The target is a YCII-related domain-containing protein: MYYALFYDYVPGILERRGPFRPGHLDLVRAHHERGELLMAGAWGEPVDGALFIFKADGPETIEAFVESDPYVKNGLVVAHRIRQWNVVTGGGEQ

The starting binder is an antibody Fv: VH: QVQLQESGPGLVKPSETLSLTCSISGVSMSGYYWSWIRQSPGKGLEWIGYIFSSGTAYYNPSLKSRLTISVDTSKNQFSLKITSVTAADTAVYYCASFTDSTYDAFQYWGQGTPVTVSS VL: EIVLTQSPATLSVSPGGRASLSCRASQSVMNLLSWYQQKPGQAPRLVIYGASNRATDISPRFSGSRSGTDFNLTISRMQSGDFAVYFCQQSFSDSITFGQGTKLEIK

Modelled complex:
């Protein structure tokens, strides 16, 4: 199943994320290498949010990602949403 | 539109302090990583560090003990100091910048200023 | 520290030919890899960012690709202005690093 994780960031995220960026990117890399996280990126000018696309058996994988994320732990994410995403086209195989 | 220009002495004596300034035009400093990069025949391109408009700086660990990067937003400038220089610090010094929107790629570069460390 | 290893050190290509330059990262950098062109006496110029996105005003003859930790820059239909030194750069880690360069020269 596919899941979308949305982050809303605090104002000034580019400057404030500095100490936590290494841990965040390592978490992203780890989930990507396990085949769980398919896509991750930020949006906005200036950056104010992010989208993470997961393929997982349930939302528990995404919830664990959120709990482990240094950005979340250190108050850089104002809100997050986890939504099951019913893919009609794209998304690789099948 | 965005322009970066390095300035400072081209010759510095060993054990002294190398000091450079980068002047910025065409953009506000907020939202950018304001960076110093140097290039030498022996080490190629080497990232020195970057600073935000807030004054928060990050440095290459191999050089960190000798580096200071500072910002003056009222002048739209940032600067580099390297203390206790040796011949190994002889290089062309570039100021450069990036944002997250270019995947942290250096979109803007100054023309470079050569610095020689020699007695 | 993430090491970027470029190969070959020098590549000779005839005008109108195709060049393929390699950059290997010592660990995953995801898509946080860029390519720069540098001509003698000039600053580096951004060519590719995000592994595969062309920078502003870069010809479609330039393309970037990624397979795991292996990255390639391909230049088709080589023109005189394309002969330069090319560097890759990663920004995944807090310690930004560059490859040592590939010199692309006329065969």
């Amino acid at each position: 199943m596919y899941y979308a994780l949305f982050y809303d960031y605090v104002p000034g995220i580019l400057e404030r994320r500095g100490p936590f960026r290494p841990g965040h990117l390592d978490l992203v890399r780890a989930h990507h290498e396990r085949g769980e996280l398919l896509m991750a990126g930020a949006w906005g000018e200036p950056v104010d949010g992010a989208l993470f696309i997961f393929k997982a058996d349930g939302p528990e994988t995404i919830e664990a990602f959120v709990e482990s994320d240094p950005y979340v732990k250190n108050g850089l994410v104002v809100a997050h949403r986890i939504r099951q995403w019913n893919v009609v086209t794209g998304g690789g195989e099948q | 539109q965005v322009q970066l220009q390095e300035s400072g002495p081209g010759l510095v004596k060993p054990s002294e302090t190398l000091s450079l300034t980068c002047s910025i035009s065409g953009v506000s400093m907020s939202g950018y990583y304001w960076s110093w990069i140097r290039q030498s025949p022996g080490k190629g391109l080497e990232w020195i560090g970057y600073i935000f408009s807030s004054g928060t700086a990050y440095y290459n660990p191999s050089l960190k003990s000798r580096l200071t990067i500072s910002v003056d937003t009222s002048k739209n400038q940032f600067s580099l100091k390297i203390t206790s220089v040796t011949a190994a610090d002889t290089a062309v010094y570039y100021c450069a910048s990036f944002t997250d929107s270019t995947y942290d790629a250096f979109q803007y570069w100054g023309q470079g200023t050569p610095v020689t460390v020699s007695s | 520290e993430i090491v970027l290893t470029q190969s070959p050190a020098t590549l000779s290509v005839s005008p109108g030919g195709r060049a393929s330059l390699s950059c290997r990262a010592s660990q995953s950098v995801m898509n946080l890899l860029s390519w720069y062109q540098q001509k003698p006496g000039q600053a580096p110029r951004l060519v590719i960012y995000g592994a595969s996105n062309r920078a502003t005003d870069i010809s479609p003859r330039f393309s970037g690709s990624r397979s795991g930790t292996d990255f390639n820059l391909t230049i088709s239909r080589m023109q005189s202005g394309d002969f330069a030194v090319y560097f890759c750069q990663q920004s995944f880690s807090d310690s930004i690093t560059f490859g040592q360069g590939t010199k692309l020269e006329i065969k």

The site is a largely helical patch running from Leu14 to Glu33, bordered by Ala42 on a strand and Glu45 and Val47 in a loop. Antibody residues are labelled VH or VL and numbered sequentially along each chain; unlabelled residues are the target's. All structures and binding changes here come from computation, and none was measured in the lab. Each variant is compared with the template, the best design up to that point.

Q: VH Phe52, in CDR-H2, packs against Leu14 and Glu15. What happens to predicted affinity on changing phenylalanine 52 to leucine?

A: It falls sharply, and the variant has no reliable pose. The starting design may depend on the broad ring, but there are no trustworthy contacts to confirm that.

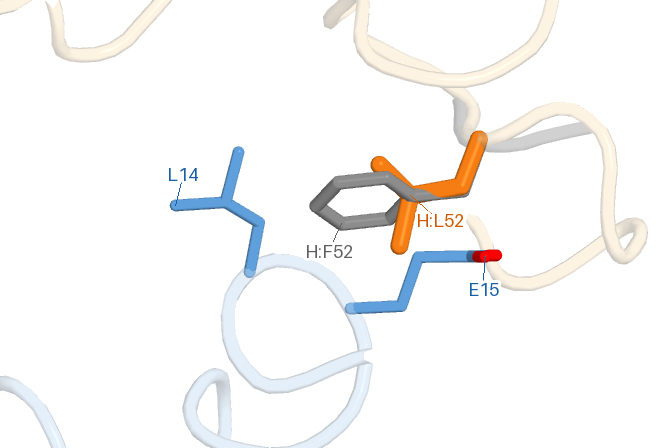
VH phenylalanine 52 to leucine, overlaid on the template's pose beside Leu14 and Glu15, with the old side chain gray, the new one orange and target residues blue. Here and below, any dashes link polar atoms that lie close in one sampled model; only those that persist from model to model count as bonds in the text.

Q: VH Tyr58 rests on Gly18, and VH Asp104, in CDR-H3, forms a salt bridge with Arg21. True or false: changing tyrosine 58 to asparagine and aspartate 104 to glutamate is predicted to favor binding.

A: True, and this variant becomes the template. VH Asn58 makes no lasting contact, while VH Glu104 pairs with both Arg17 and Arg21. Glutamate's extra reach is a plausible cause, though neither substitution is tested alone.

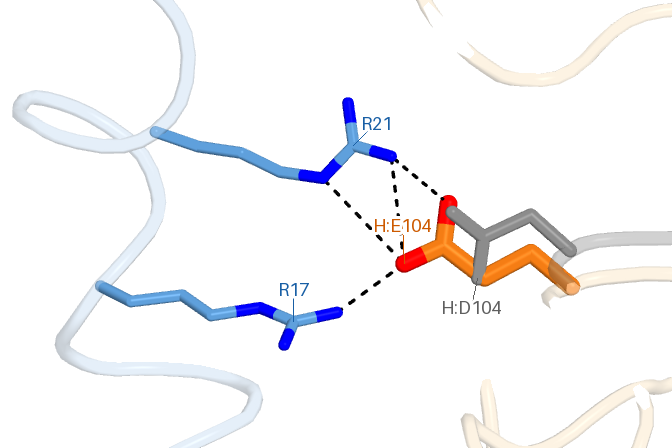
VH aspartate 104 to glutamate, with Arg17 and Arg21.

Q: VL Gln27, in CDR-L1, has no stable contact with the target. If we change glutamine 27 to glutamate, should we expect improvement?

A: Yes, a large one is expected, and this is the new template. VL Glu27 forms a salt bridge with Arg29, and neighboring VL Ser28 gains packing and a backbone hydrogen bond there. The side chains are nearly the same shape, so the charge probably makes the difference.

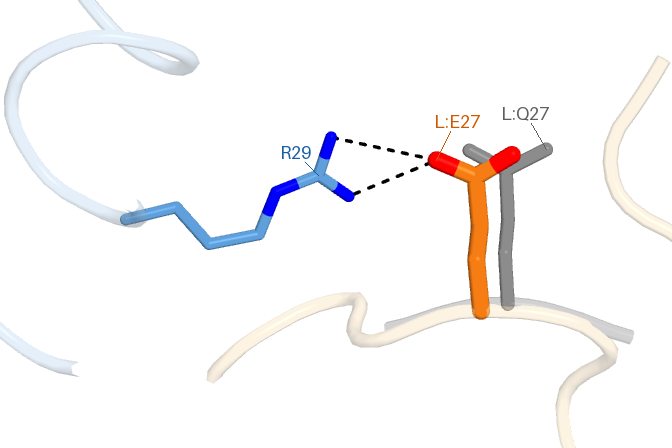
VL glutamine 27 to glutamate, with Arg29.

Q: VH Phe52 lies against Leu14 and Glu15, while VH Ser101 packs on Leu14 and makes a backbone hydrogen bond to Arg17. How does predicted affinity respond to changing phenylalanine 52 and serine 101 to glycine?

A: It falls. VH Gly101 keeps the backbone bond, but neither glycine packs on Leu14, and VH Thr56 loses Glu15. Lost packing and floppier loops could both contribute.

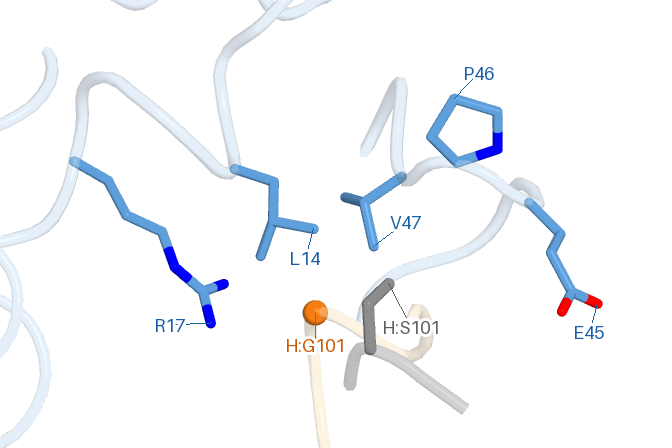
VH serine 101 to glycine, with Leu14, Arg17 and Glu45 to Val47.

Q: VL Glu27 pairs with Arg29, and VL Ser93, in CDR-L3, grazes Arg21. True or false: changing glutamate 27 to serine and serine 93 to threonine should favor binding.

A: False; it is predicted to disfavor binding strongly. Neither new residue holds a contact, and VL Ser28 loses its backbone bond to Arg29. The missing salt bridge is the likelier cause, since VL Ser93 touched so little.

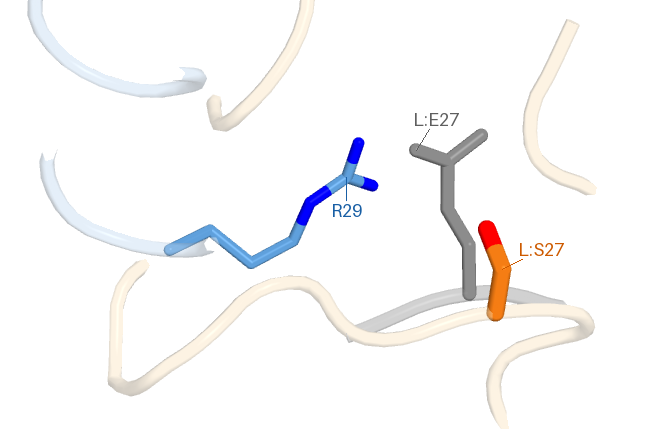
VL glutamate 27 to serine, with Arg29.

Q: Alongside the VL Glu27 bridge to Arg29, VL Asp94 pairs with Arg21 and packs on Pro22. Should we expect gains from changing glutamate 27 to leucine and aspartate 94 to glutamate?

A: No, expect a steep decline. VL Leu27 only brushes Arg29, and VL Glu94 keeps Pro22 but loses its bridge to Arg21. Either loss could matter, and keeping the charge evidently need not preserve the pairing.

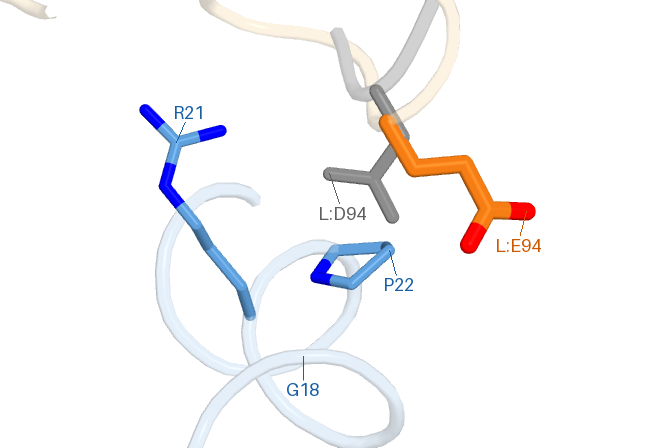
VL aspartate 94 to glutamate, with Gly18, Arg21 and Pro22.

Q: VL Met30 packs against Val28 and Arg29. What does changing methionine 30 to valine do to predicted affinity?

A: It drops. VL Val30 still touches Arg29 but no longer Val28. The short, branched side chain probably cannot span the surface that methionine covers.

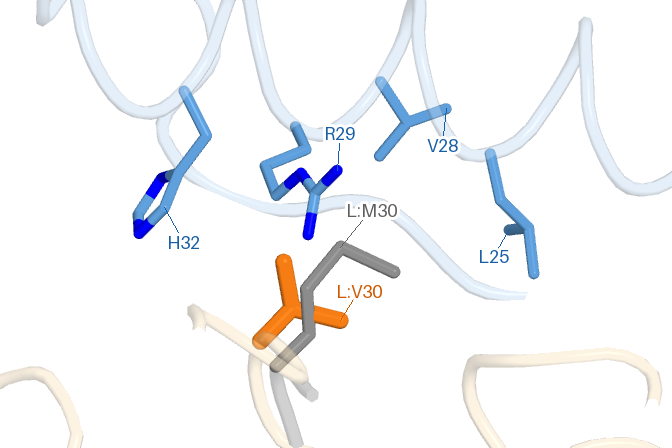
VL methionine 30 to valine, with Leu25, Val28, Arg29 and His32.

Q: VL Ser28 sits against Arg29, and VL Phe92 packs on Leu25 and Arg29, with a backbone bond to Arg21. True or false: changing serine 28 to tyrosine and phenylalanine 92 to leucine is predicted to help binding.

A: False; the prediction is much worse. VL Tyr28 adds packing and a hydrogen bond at His32, but VL Leu92 loses Arg29 and VL Met30 loses Val28. Thinner packing around these residues may outweigh the additions, although the substitutions cannot be separated.

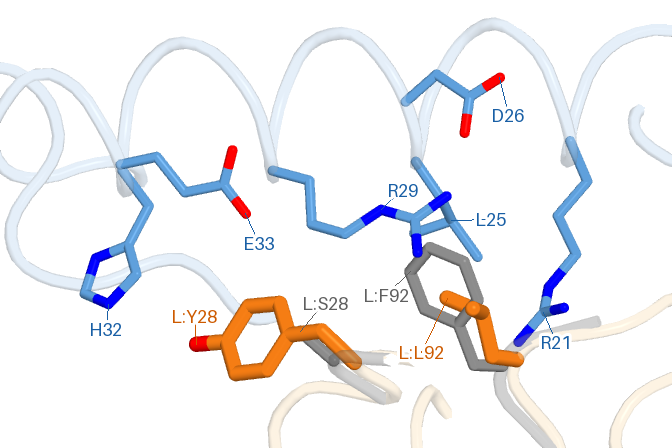
VL serine 28 to tyrosine and phenylalanine 92 to leucine, with Arg21, Leu25, Arg29 and His32.

Q: VL Glu27 and VL Asp94 pair with Arg29 and Arg21, respectively. If we change glutamate 27 to isoleucine and aspartate 94 to tyrosine, should the binder improve?

A: No, a large decline is expected. VL Ile27 hardly reaches Arg29, and VL Tyr94 lies against Gly18 and Arg21. VH Asp100 gains a bridge to Arg17, but that and the new packing apparently cannot replace the lost charge pairs.

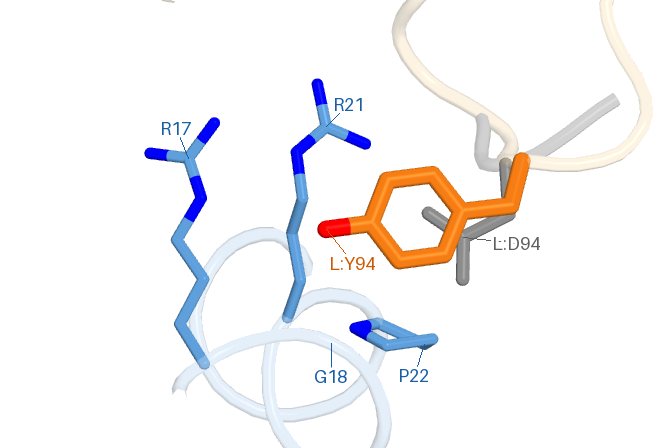
VL aspartate 94 to tyrosine, with Arg17, Gly18, Arg21 and Pro22.

Q: VH Tyr32, in CDR-H1, makes no persistent contact, and VH Phe52 packs on Leu14 and Glu15. How does predicted affinity move on changing tyrosine 32 to arginine and phenylalanine 52 to leucine?

A: It rises, and both substitutions enter the template. VH Leu52 keeps the ring's partners, and VH Arg32 has no steady contact. Elsewhere, VH Ser101 gains hydrogen bonds to Glu45, and VH Asp100 packs against it.

The arginine may act indirectly, by shifting CDR-H3 or offsetting negative charge. However, the template has also changed since leucine alone fared so poorly, so the cause remains open.

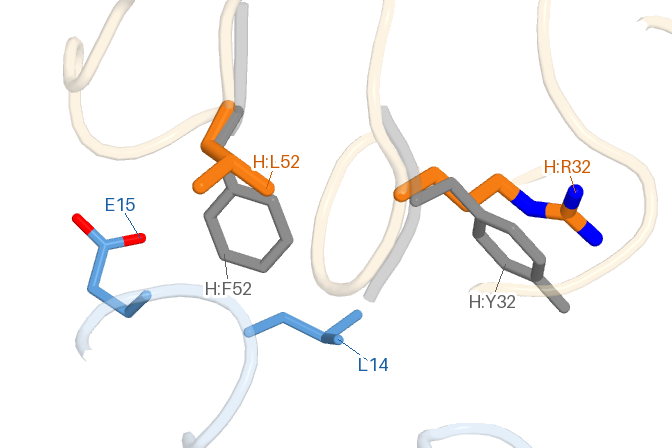
VH tyrosine 32 to arginine and phenylalanine 52 to leucine, with Leu14 and Glu15.

Q: VH Thr56 hydrogen-bonds to Glu15. True or false: changing threonine 56 to valine should favor binding.

A: False; predicted binding is about the same, and the template stays. VH Val56 has a similar shape but no hydroxyl, and only skims Glu15. That hydrogen bond seems to be worth little, perhaps because water competes for it.

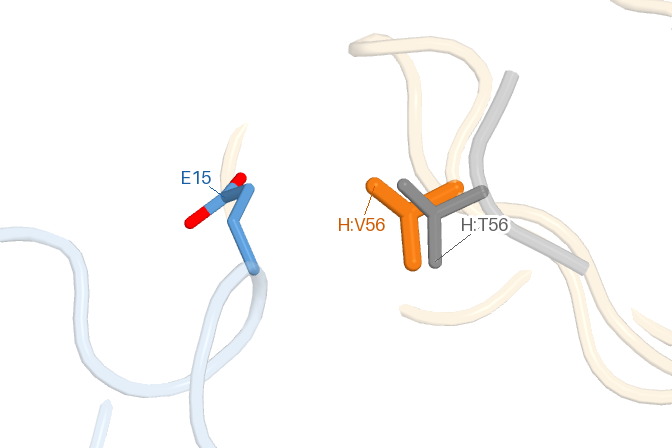
VH threonine 56 to valine, with Glu15.

Q: VL Glu27 bridges to Arg29, and VL Met30 covers Val28 and Arg29. Should we expect improvement from changing glutamate 27 to glutamine and methionine 30 to phenylalanine?

A: No, expect a major decline. VL Phe30 keeps methionine's partners, but VL Gln27 and VL Ser28 let go of Arg29, and VH Glu104 loses its bridge to Arg21. Undoing the earlier charge gain could explain this, so phenylalanine's own effect is unknown.

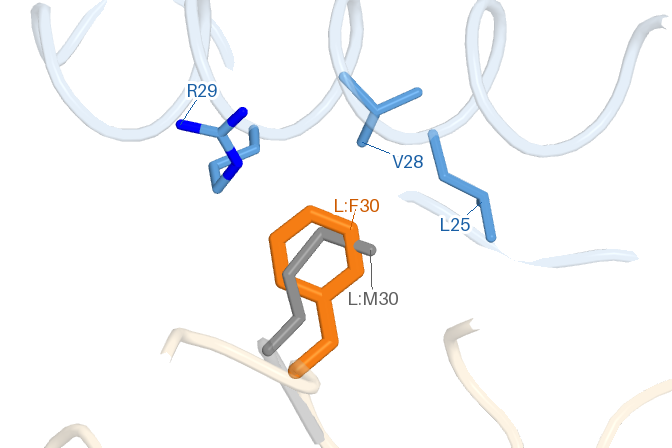
VL methionine 30 to phenylalanine, with Leu25, Val28 and Arg29.

Q: VL Phe92 packs on Leu25 and Arg29, while VL Asp94 now only rests on Pro22. What happens to predicted affinity on changing phenylalanine 92 to tyrosine and aspartate 94 to asparagine?

A: It holds steady, so the template is unchanged. VL Tyr92 retains the packing and adds hydrogen bonds to Asp26, Arg29 and nearby backbone. VL Asn94 bonds to Arg21 and the Gly18 backbone. These bonds may merely repay the cost of shedding water.

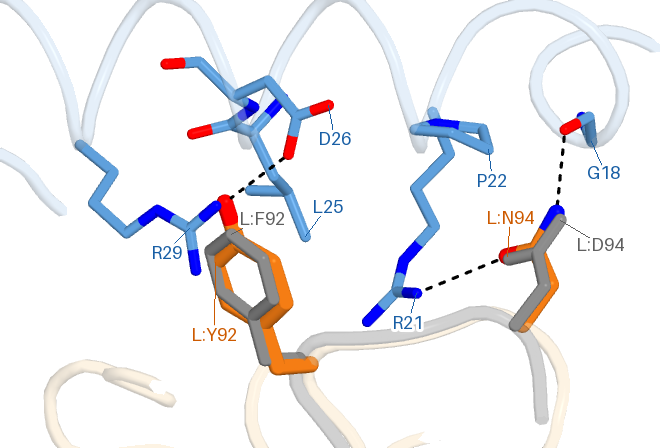
VL phenylalanine 92 to tyrosine and aspartate 94 to asparagine, with Gly18, Arg21, Pro22, Leu25, Asp26 and Arg29.

Q: VH Thr56 bonds to Glu15, and VH Thr102 lightly touches Ala42 and Val47. True or false: changing threonine 56 to serine and threonine 102 to leucine is predicted to favor binding.

A: False; the prediction worsens. VH Ser56 loses Glu15, VH Leu102 makes only glancing contacts, and VH Tyr33 loses its hydrogen bond to Arg17. Since the Glu15 bond seemed dispensable earlier, the leucine's bulk is the stronger suspect.

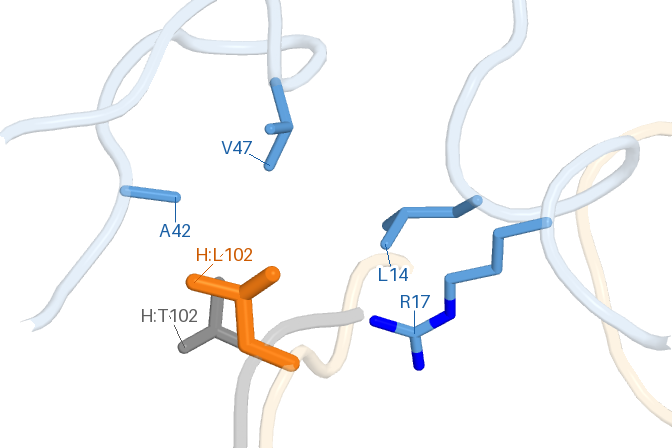
VH threonine 102 to leucine, with Leu14, Arg17, Ala42 and Val47.

Q: VL Phe92 lies across Leu25 and Arg29 and makes a backbone bond to Arg21. If we change phenylalanine 92 to serine, should we expect a better binder?

A: No, expect a much weaker one. VL Ser92 hydrogen-bonds to Arg29 but gives up the packing and the Arg21 bond. Together with the leucine and tyrosine variants, this suggests the position needs an aromatic ring.

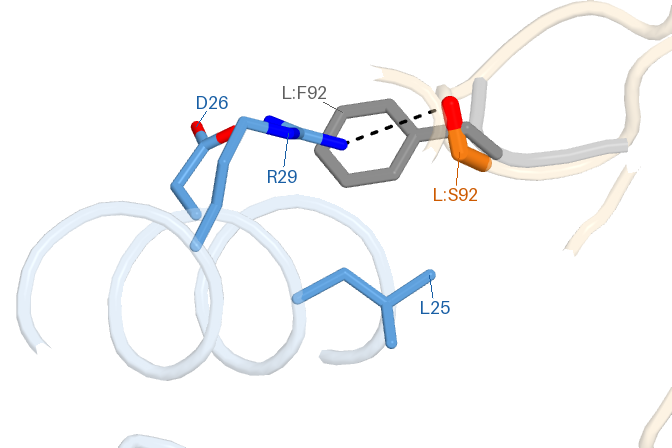
VL phenylalanine 92 to serine, with Leu25, Asp26 and Arg29.

Q: VH Asp100 packs against the like-charged Glu45, while VH Ser101 touches Leu14 and bonds to Arg17 and Glu45. How does predicted affinity respond to changing aspartate 100 to proline and serine 101 to threonine?

A: It falls. The like-charge contact disappears, but so do the VH Ser101 hydrogen bonds and the bond from VH Tyr33 to Arg17. Both new residues only graze the target, perhaps because rigid proline and branched threonine reshape the loop.

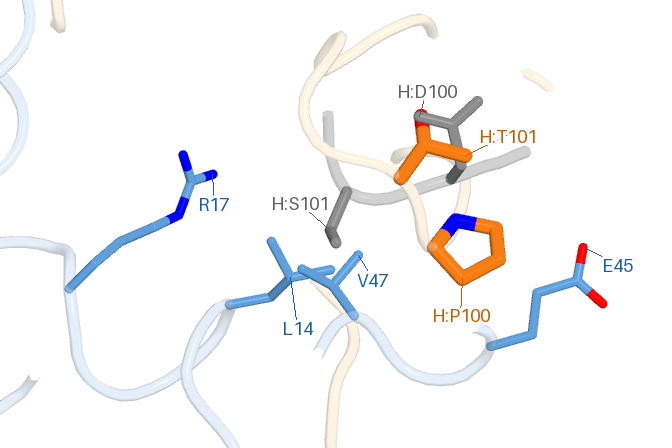
VH aspartate 100 to proline and serine 101 to threonine, with Leu14, Arg17, Glu45 and Val47.

Q: VH Thr102 makes slight contact with Ala42 and Val47. True or false: changing threonine 102 to tyrosine should favor binding.

A: False; it is predicted to weaken binding. VH Tyr102 packs on Ala42, Trp43 and Val47 and bonds to the Gly44 backbone. Meanwhile, VH Asp100 leaves Glu45, and VH Ser101 loses its backbone bond there. As with leucine, added bulk seems to displace the neighbors.

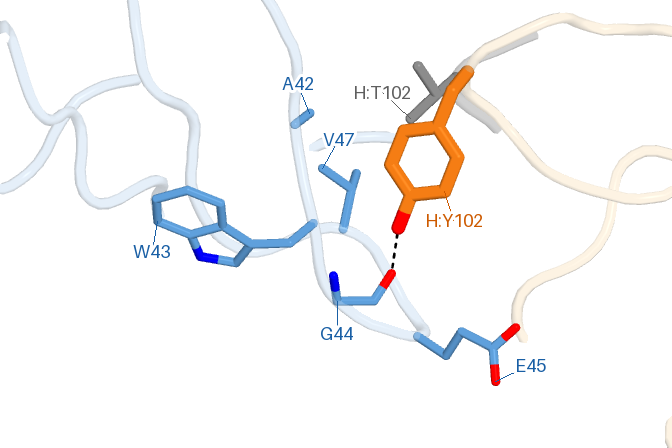
VH threonine 102 to tyrosine, with Ala42, Trp43, Gly44, Glu45 and Val47.

Q: VH Ser54 hydrogen-bonds to Glu15, and VH Ser101 engages Leu14, Arg17 and Glu45. Should we expect gains from changing serine 54 to asparagine and serine 101 to glutamate?

A: No, a severe decline is expected. VH Asn54 touches Glu15 without bonding to it. VH Glu101 loses all of serine's contacts and puts a negative charge beside Glu45. Repulsion and lost bonds probably both contribute.

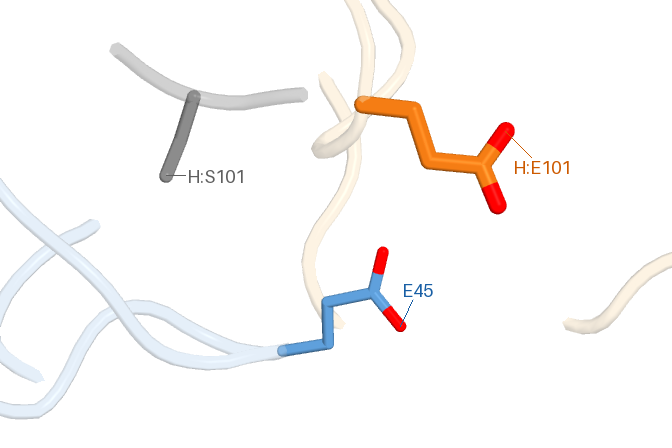
VH serine 101 to glutamate beside Glu45, with the template overlaid on the variant's pose.

The best design carries VH Arg32, Leu52, Asn58 and Glu104, plus VL Glu27. Its modelled interface is confident, and it is predicted to bind far better than the start: VH: QVQLQESGPGLVKPSETLSLTCSISGVSMSGRYWSWIRQSPGKGLEWIGYILSSGTANYNPSLKSRLTISVDTSKNQFSLKITSVTAADTAVYYCASFTDSTYEAFQYWGQGTPVTVSS VL: EIVLTQSPATLSVSPGGRASLSCRASESVMNLLSWYQQKPGQAPRLVIYGASNRATDISPRFSGSRSGTDFNLTISRMQSGDFAVYFCQQSFSDSITFGQGTKLEIK

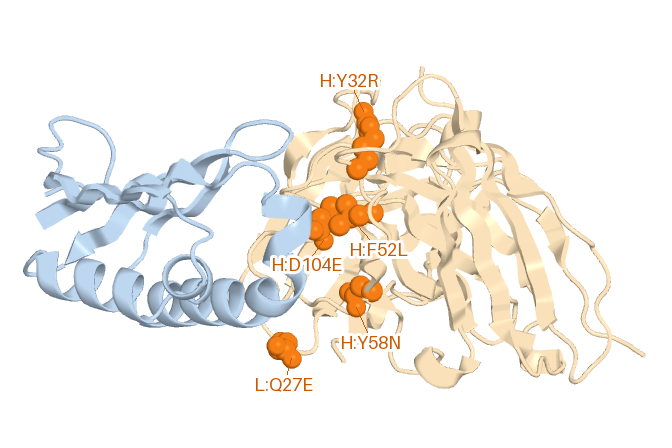
The final complex, with the target pale blue, the binder pale orange and the side chains that differ from the start as orange spheres.

The predictions favor meeting this target's arginines with well-placed acids. The clearest case is VL Glu27 opposite Arg29, since every variant lacking it after its introduction does far worse. VH Glu104 spans Arg17 and Arg21, though its benefit is not isolated. Around Leu25, Val28 and Arg29, the models prefer an aromatic ring at VL 92 and a long hydrophobic side chain such as methionine at VL 30.

On the VH side, they favor hydrophobic packing on Leu14 from position 52, where leucine does well only in a later template alongside VH Arg32. Small polar residues suit VH 101 and 102, leaving VH Ser101 to bond to Glu45 and VH Tyr33 to Arg17. VH 56 tolerates valine, and VL 94 tolerates asparagine when paired with VL Tyr92.

The predictions argue against bulk at VH 102, another acid beside Glu45, and giving up a salt bridge or aromatic packing for extra contacts elsewhere.